Biochemist: The target is an IDEAL domain-containing protein from Bacillaceae, and the site is a set of strands with nearby loops. The binder is an antibody Fv, numbered sequentially along each chain.

Target: MIGHYIAAESFEQPINCLCPGGGHSGLLSLQQGDIIEVLDNRKFTIARGWHYLIHINNHWFVYISEKDLEECSRKGQLLSPFDMDLEANYLQFKINEALDGGNESAFHLLTARLKELSGLKESLGNFVKYLPV

Starting Fv: VH: QVQLVQSGAELKKPGASVKLSCKASGYTFTSKYISWVKQATGQGLEWIGEINPGSGSTYYNEKFKGRATLTADKSTSTAYMELRSLRSEDSAVYFCAREDGGRGFGIWGTGTTVTVSS VL: DIQMTQSPSSLSASVGDRVTITCKASDHDDPTLAWYQQKPGQAPRLLISGASRLQTGVPSRFSGSGTGKDYTLTISSLQPEDFATYYCQQFMLYTVTFGGGTKVEIK

Predicted structure:
């Protein structure tokens, strides 16, 4: 799980903040294009198991359970660079298939998604390139 | 040199508003969050809120929601804090500070003293 | 009101003394923990970020450490210029919290 991910869509994720005083937002809100870094910091709780520390847009820190993070990834809400490369390859195949079959509506839908994905990948790449040391 | 230059002292009556300024120089104004911190005489530090000067996005300490308004002017590289419905307990020094990646405030303004007297 | 628990609130010490100030997170580790020095009439000065990362220009006699809920700022050999008030700070989702402060005075 360690590494950078980008939000592929806007979504809300319930969390239990492990912060002092407790109870800061039970809800993490991410917008499409938000970038999280999953850090090598981990905590275990009896109630919810392992948690990873995440750094959101090089700004807020929060712990999120491993289970919740994996579910966001499984739902396609958070994409790794590898996930985006796999999807881009699949989309290119489907675009070529639509062109060969003269399927104009599929072509427009697929190219719009590929353009959206390319923008997300560029955003993540720029973010990582300009991170402070 | 990275600097935050704050506006001069303010004397106000209860019920008035005050708008403090914090002019940034020596770095790209839109690249870093600006926070505002209150310190009453002889007291500790209390966070008011922050603004992203690039997007205008803000977060406020719950204690100050509804009374404090943070804004930024990209063209003059200036952040502002407006505090409304002033009371005597608002008498304090108000600092602006630059944040770097959620790891603390490395650059501070010199502070602006606000005195609220009846 | 949510506040980090910082102790002691004040202490008296002599030049050359080893001084330890503690800050307790109410719940968990905080990789965002910072320490500040403030002298009267001045803005706070960042000493340490990330619990232990000494800032540029800060003397090596200052150190920070911590694990679990407890964080410490240590001044290994107190100097005359170190008499000040010290604050810890956390940067958490949607809020910033300061400790109550520790005033270090001459004995």
């Amino acid at each position: 799980m360690i590494g950078h991910y980008i939000a592929a869509e806007s979504f809300e994720q319930p969390i239990n903040c492990l912060c002092p005083g407790g109870g800061h937002s039970g809800l993490l809100s991410l917008q499409q294009g938000d970038i999280i870094e999953v850090l090598d910091n981990r905590k275990f709780t009896i109630a919810r198991g392992w948690h990873y520390l995440i750094h959101i847009n090089n700004h807020w820190f929060v712990y999120i359970s491993e289970k919740d993070l994996e579910e966001c990834s499984r739902k396609g809400q958070l994409l790794s660079p590898f996930d985006m490369d796999l999807e881009a390859n699949y989309l290119q195949f489907k675009i070529n298939e639509a062109l060969d079959g003269g399927n104009e509506s599929a072509f427009h839908l697929l190219t719009a998604r590929l353009k959206e994905l390319s923008g997300l990948k560029e955003s993540l790449g720029n973010f990582v390139k300009y991170l402070p040391v | 040199q990275v600097q935050l230059v704050q506006s001069g002292a303010e004397l106000k009556k209860p019920g008035a508003s005050v708008k403090l300024s914090c002019k940034a120089s020596g770095y790209t104004f839109t690249s870093k969050y600006i926070s505002w911190v209150k310190q009453a005489t002889g007291q500790g530090l209390e966070w008011i809120g922050e603004i992203n000067p690039g997007s205008g996005s803000t977060y406020y300490n719950e204690k100050f929601k509804g009374r404090a308004t943070l804004t930024a002017d990209k063209s003059t590289s200036t952040a502002y804090m407006e505090l409304r419905s002033l009371r005597s307990e608002d008498s304090a020094v108000y600092f602006c500070a630059r944040e770097d990646g959620g790891r603390g405030f490395g650059i501070w303004g010199t502070g602006t003293t606000v005195t609220v007297s009846s | 009101d949510i506040q980090m628990t910082q102790s002691p609130s004040s202490l008296s010490a002599s030049v050359g003394d080893r001084v330890t100030i503690t800050c307790k997170a109410s719940d968990h580790d905080d990789p965002t923990l910072a320490w500040y020095q403030q002298k009267p009439g001045q803005a706070p000065r960042l000493l340490i970020s990330g619990a232990s990362r000494l800032q540029t220009g800060v003397p090596s006699r200052f150190s920070g450490s911590g694990t679990g809920k407890d964080y410490t700022l240590t001044i290994s050999s107190l100097q005359p210029e170190d008499f000040a008030t010290y604050y810890c700070q956390q940067f958490m989702l949607y809020t910033v919290t300061f400790g109550g402060g520790t005033k270090v005075e001459i004995k």

Structural biologist: Every structure and outcome here is a computed prediction, with no binding measurements behind it. Each step is compared with the reference, the best design so far.

Biochemist: What does light-chain L93G do? That CDR-L3 leucine rests against target V62.

Structural biologist: It is predicted to improve binding and becomes the reference. The glycine forms a backbone-to-backbone hydrogen bond with target F61, though heavy-chain G101 loses its bond to target H55. Removing the side chain probably lets the loop approach the strand.

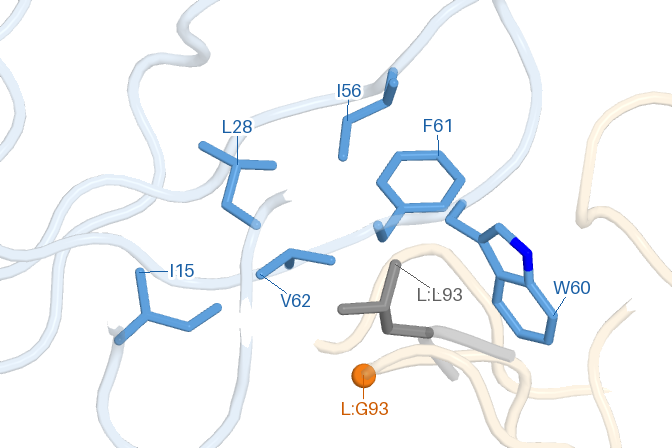
Light-chain L93G near target F61 and V62, with the old side chain gray, the new residue orange and target residues blue. The close-ups each come from a single predicted structure, whose polar contacts are dashed; the discussion ignores those that don't recur across predictions.

Biochemist: Next comes heavy-chain K32Y+Y33W with light-chain D29V+P31M. The lysine has no steady contact, the tyrosine touches target H59, the aspartate has a backbone hydrogen bond to target N41, and the proline meets target L53 and F61.

Structural biologist: This is expected to be a stronger binder, and all four swaps carry forward. The tryptophan adds a hydrogen bond to target H59, the methionine keeps the proline's partners, and the other two make no lasting contact. Light-chain D30 also engages target Y63. This step cannot apportion the credit.

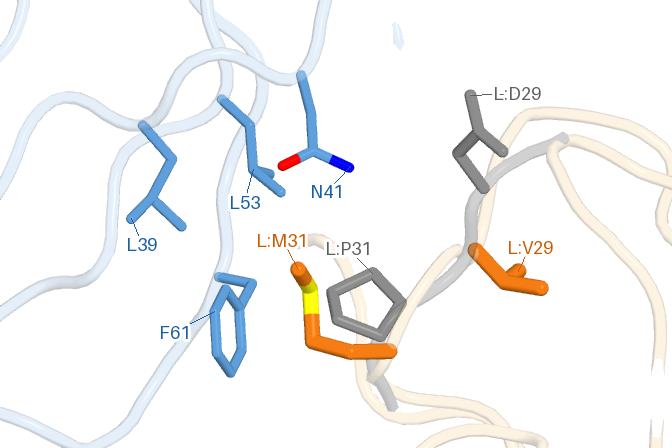
Light-chain D29V+P31M near target N41, L53 and F61.

Biochemist: And light-chain D27W, in CDR-L1? The aspartate forms a salt bridge with target K43.

Structural biologist: That is predicted to impair binding, so it is dropped. Tryptophan lies along target L18, C19 and P20 and hydrogen-bonds to the L18 backbone, but this apparently cannot repay the lost charge pair.

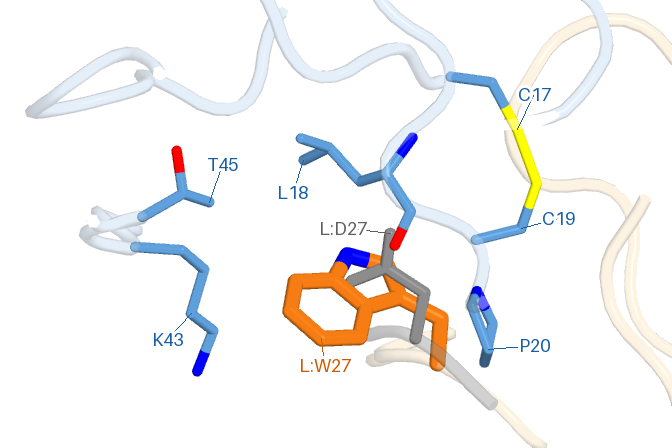
Light-chain D27W near target L18, C19, P20 and K43.

Biochemist: What about light-chain V96D, where valine touches target W60?

Structural biologist: A far weaker binder is expected, and valine stays. The aspartate finds no steady partner and the pose shifts. A charge probably sits poorly where a nonpolar group meets the indole ring.

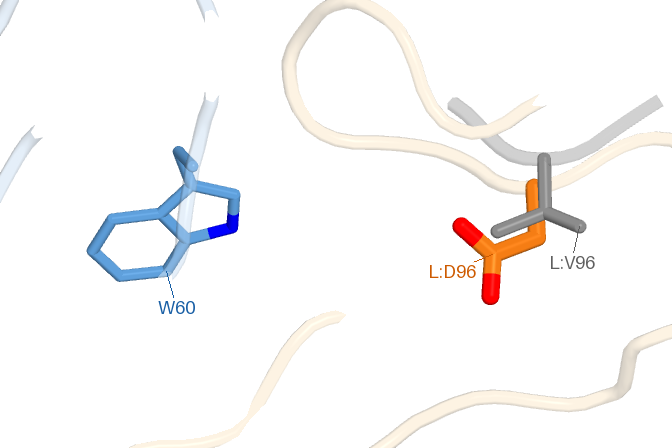
Light-chain V96D beside target W60.

Biochemist: Heavy-chain E99, in CDR-H3, only grazes target H59. How does E99Q fare?

Structural biologist: Predicted binding is essentially unchanged, and the reference stands. Glutamine makes the same glancing contact, suggesting the charge matters little here.

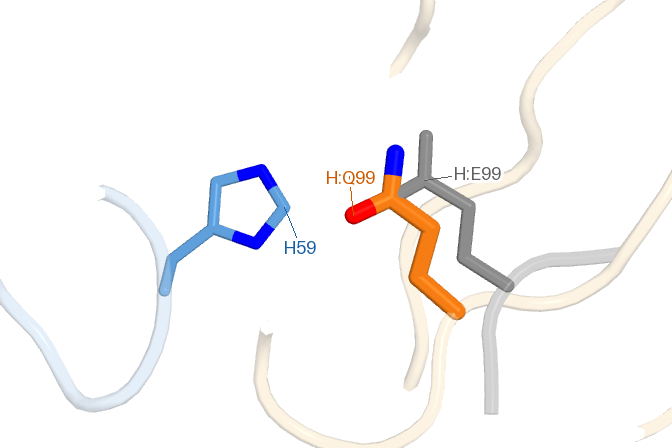
Heavy-chain E99Q beside target H59.

Biochemist: Now take heavy-chain R103F with light-chain D30L+Y94W+V96W. On the target, the arginine bonds to the H59 backbone and touches H59 and W60, the aspartate bonds to Y63, the tyrosine meets I56, W60 and V62, and the valine meets W60.

Structural biologist: Together they are predicted to impair binding severely, and none is kept. No reliable pose emerges, so contacts cannot show which swap is responsible.

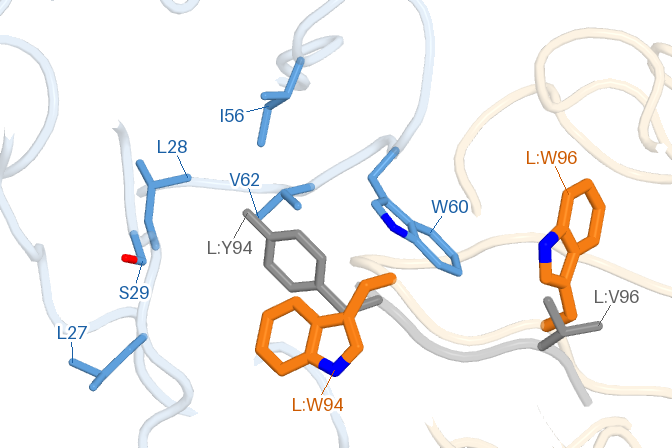
Light-chain Y94W+V96W laid onto the earlier design's pose, near target I56, W60 and V62.

Biochemist: What of heavy-chain E50W with light-chain D27W+T32W+V96F? The glutamate hydrogen-bonds to target H59 and W60, while the others contact target K43, F61 and W60, respectively.

Structural biologist: This variant is expected to be a much weaker binder and is set aside. Its placement is uncertain. So many large rings may crowd the site, and the light-chain D27W swap is already unfavorable alone.

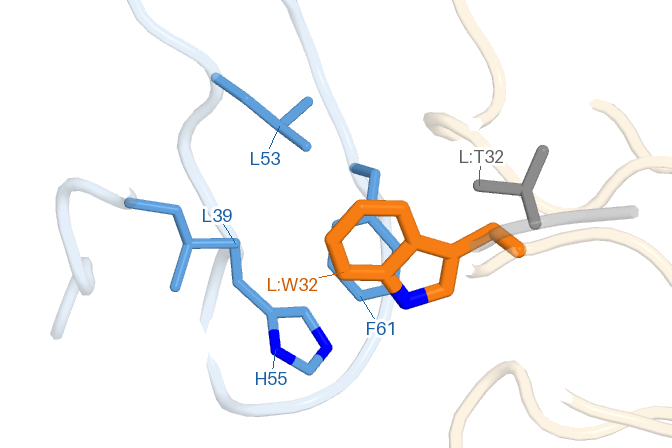
Light-chain T32W laid onto the earlier design's pose, near target L53, H55 and F61.

Biochemist: Heavy-chain Y59, in CDR-H2, leans on target W60. What happens with Y59F?

Structural biologist: Binding is predicted to stay about level, so tyrosine remains. Phenylalanine holds the same contact, which suggests the hydroxyl is dispensable.

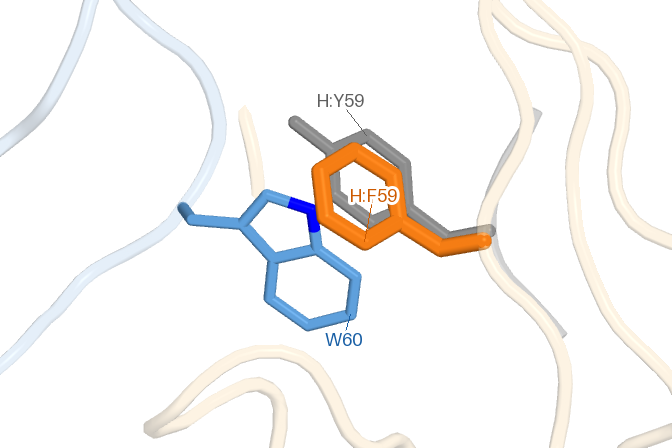
Heavy-chain Y59F beside target W60.

Biochemist: And light-chain M31I? The methionine lies against target L53 and F61.

Structural biologist: Little change in binding is expected, and the reference keeps methionine. Isoleucine touches only target F61, so reaching L53 from here seems optional.

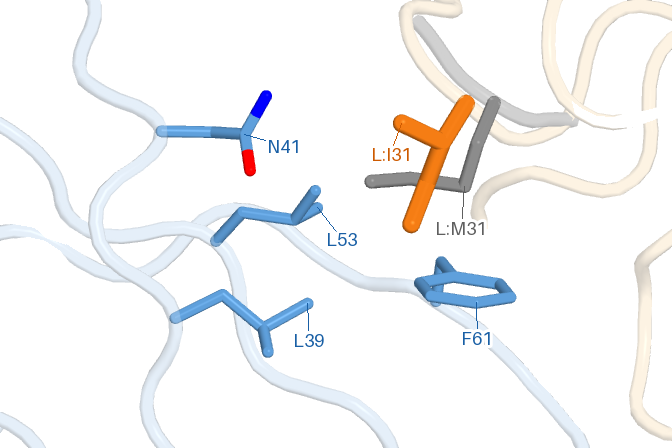
Light-chain M31I near target L53 and F61.

Biochemist: How about light-chain D27Y, at the aspartate paired with target K43?

Structural biologist: It is predicted to impair binding greatly and is discarded. Tyrosine contacts target C17, L18 and C19, but the salt bridge goes, and light-chain H28 and D30 lose their packing against target Y63. Again, a ring seems a poor substitute for the charge.

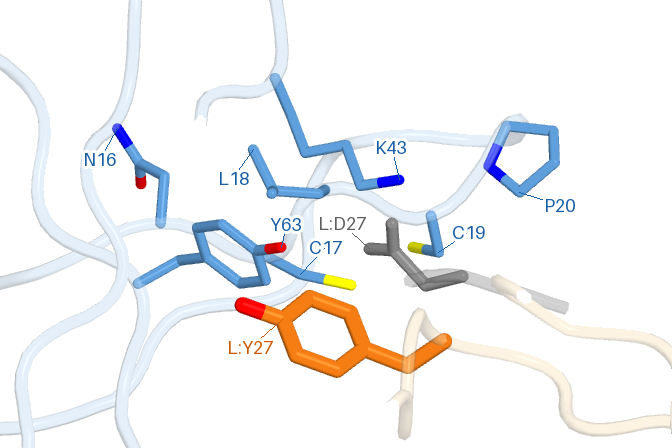
Light-chain D27Y near target C17, L18, C19, K43 and Y63.

Biochemist: What does light-chain D30L do alone? The aspartate sits against target Y63 and hydrogen-bonds to it.

Structural biologist: The expected result is a far weaker binder, so aspartate stays. There is no dependable pose to inspect, but leucine's side chain cannot make that bond, a plausible cause. This swap could be enough to account for the earlier combination containing it, though that does not clear the others.

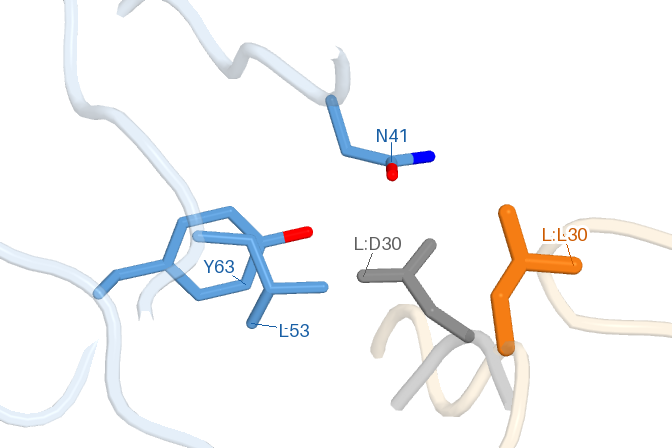
Light-chain D30L near target N41, L53 and Y63.

Biochemist: Light-chain T95 just brushes target W60. What follows from T95F?

Structural biologist: The swap is predicted to improve binding and joins the reference. Phenylalanine itself has no steady target contact. Heavy-chain W33 gains contact with target W60, and heavy-chain R103 with target F61. Meanwhile heavy-chain W33 loses its bond to target H59, and heavy-chain W47 and E50 stop packing against target W60. The effect may be indirect, but the contacts do not settle it.

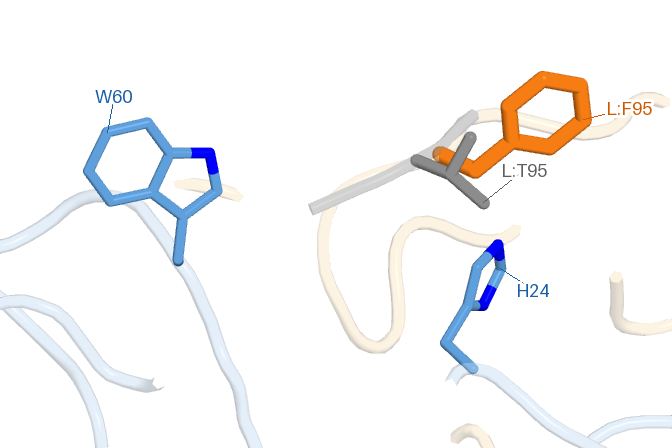
Light-chain T95F near target H24 and W60.

Biochemist: And heavy-chain W33Y, in CDR-H1? The tryptophan now spans target H59 and W60.

Structural biologist: Returning to tyrosine is expected to give a weaker binder, so tryptophan is retained. Tyrosine reaches only target H59, suggesting the larger ring helps by covering both neighbors.

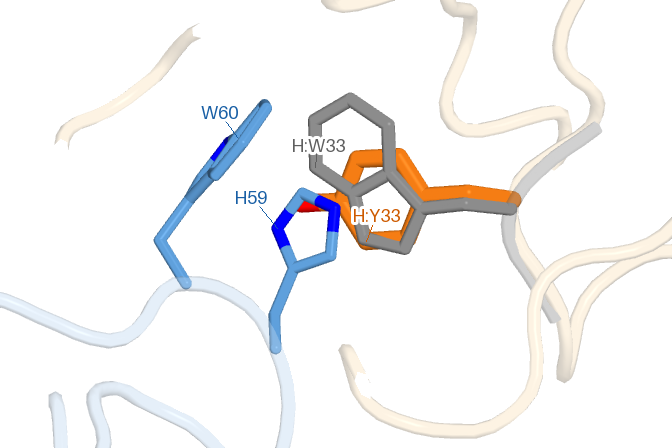
Heavy-chain W33Y beside target H59 and W60.

Biochemist: How does light-chain D27Y behave in this reference, where the aspartate touches target L18 and pairs with K43?

Structural biologist: Once more it is predicted to impair binding sharply, and it is left out. The ring spreads over target C17 through P20, with a hydrogen bond to the L18 backbone. Even that broad contact appears to be worth less than the salt bridge.

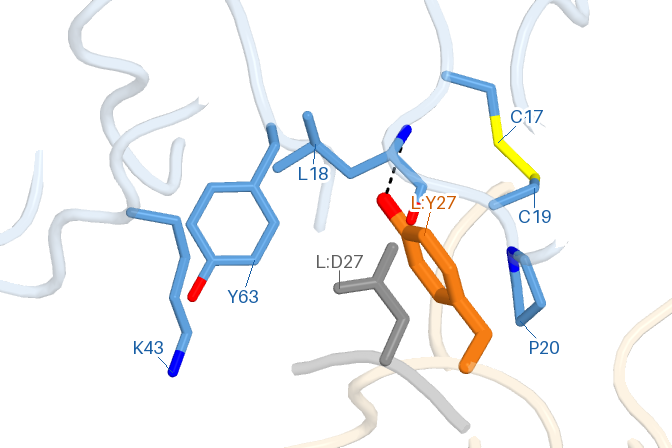
Light-chain D27Y near target C17, L18, C19, P20 and K43.

Biochemist: Heavy-chain R103, in CDR-H3, now rests on target F61. What about R103L?

Structural biologist: A weaker binder is expected, and arginine stays. Leucine still meets target F61, but heavy-chain W33 loses target W60 as other contacts rearrange. Arginine's length or charge may support the surrounding fit.

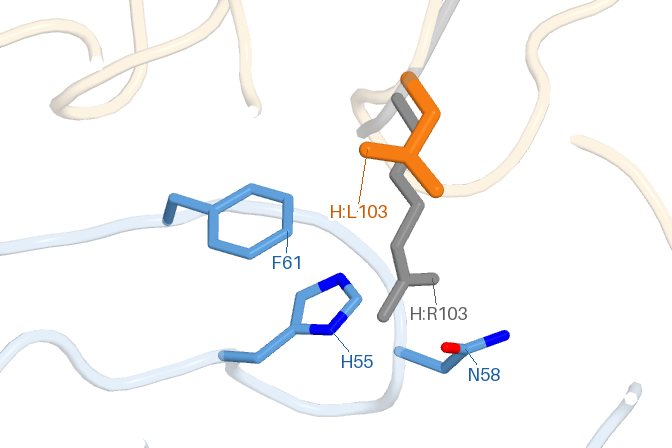
Heavy-chain R103L near target H55, N58 and F61.

Biochemist: And heavy-chain R103T, at that same contact with target F61?

Structural biologist: Threonine is predicted to impair binding by a large margin and is not adopted. It also touches target F61, and heavy-chain W33 again loses target W60. Being shorter than leucine may cost it more, though the contacts do not explain the gap.

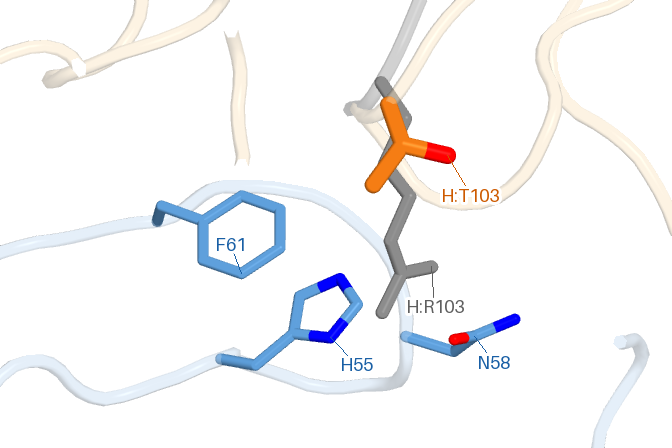
Heavy-chain R103T near target H55, N58 and F61.

Biochemist: Light-chain M92 nestles among target L53, F61, V62 and Y63. What does M92F do?

Structural biologist: That variant is expected to be a far weaker binder, so methionine remains. No trustworthy pose results. A rigid ring probably cannot fit where the flexible chain does.

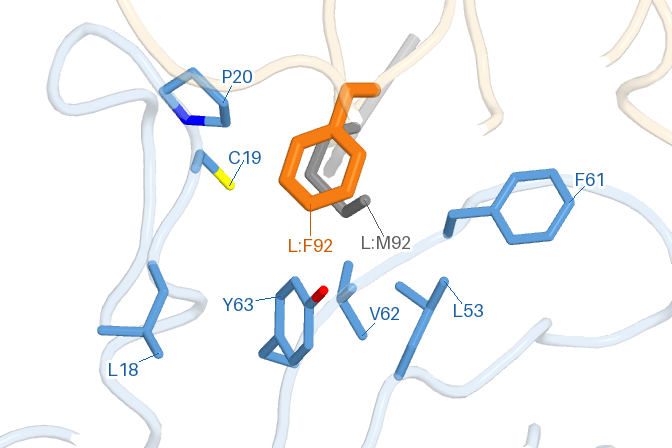
Light-chain M92F near target L53, F61, V62 and Y63.

Biochemist: Which design comes out best overall?

Structural biologist: The one with heavy-chain K32Y+Y33W and light-chain D29V+P31M+L93G+T95F. It is expected to be a far stronger binder than the start, with moderate confidence in its modelled interface.

Final Fv: VH: QVQLVQSGAELKKPGASVKLSCKASGYTFTSYWISWVKQATGQGLEWIGEINPGSGSTYYNEKFKGRATLTADKSTSTAYMELRSLRSEDSAVYFCAREDGGRGFGIWGTGTTVTVSS VL: DIQMTQSPSSLSASVGDRVTITCKASDHVDMTLAWYQQKPGQAPRLLISGASRLQTGVPSRFSGSGTGKDYTLTISSLQPEDFATYYCQQFMGYFVTFGGGTKVEIK

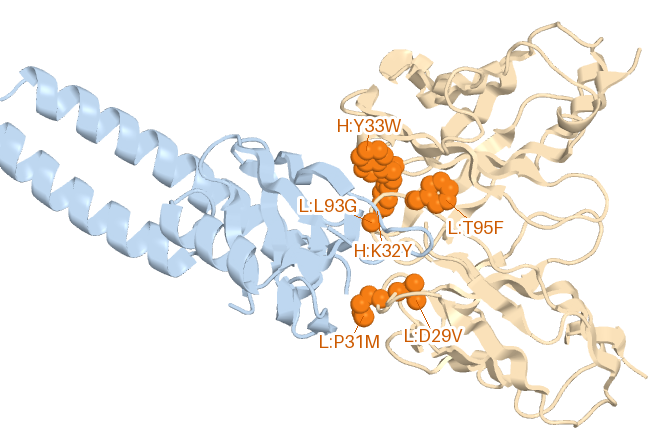
The whole final complex, with the target pale blue, the binder pale orange and side chains that differ from the start as orange spheres.

Biochemist: So what does this target want from a binder?

Structural biologist: The predictions favor a close fit along the target strand from H59 to Y63. On the light chain, that means glycine at 93 for backbone pairing with target F61, flexible methionine at 92, and aspartates at 27 and 30 for target K43 and Y63. Phenylalanine at light-chain 95 is favored too, perhaps indirectly. On the heavy chain, they favor tryptophan at 33 over target H59 and W60, and arginine at 103 against target F61. Conservative swaps appear tolerated at heavy-chain 59 and 99 and light-chain 31.

They argue against trading either aspartate for hydrophobic bulk, shortening heavy-chain 103, or putting a ring at light-chain 92 or a negative charge at light-chain 96.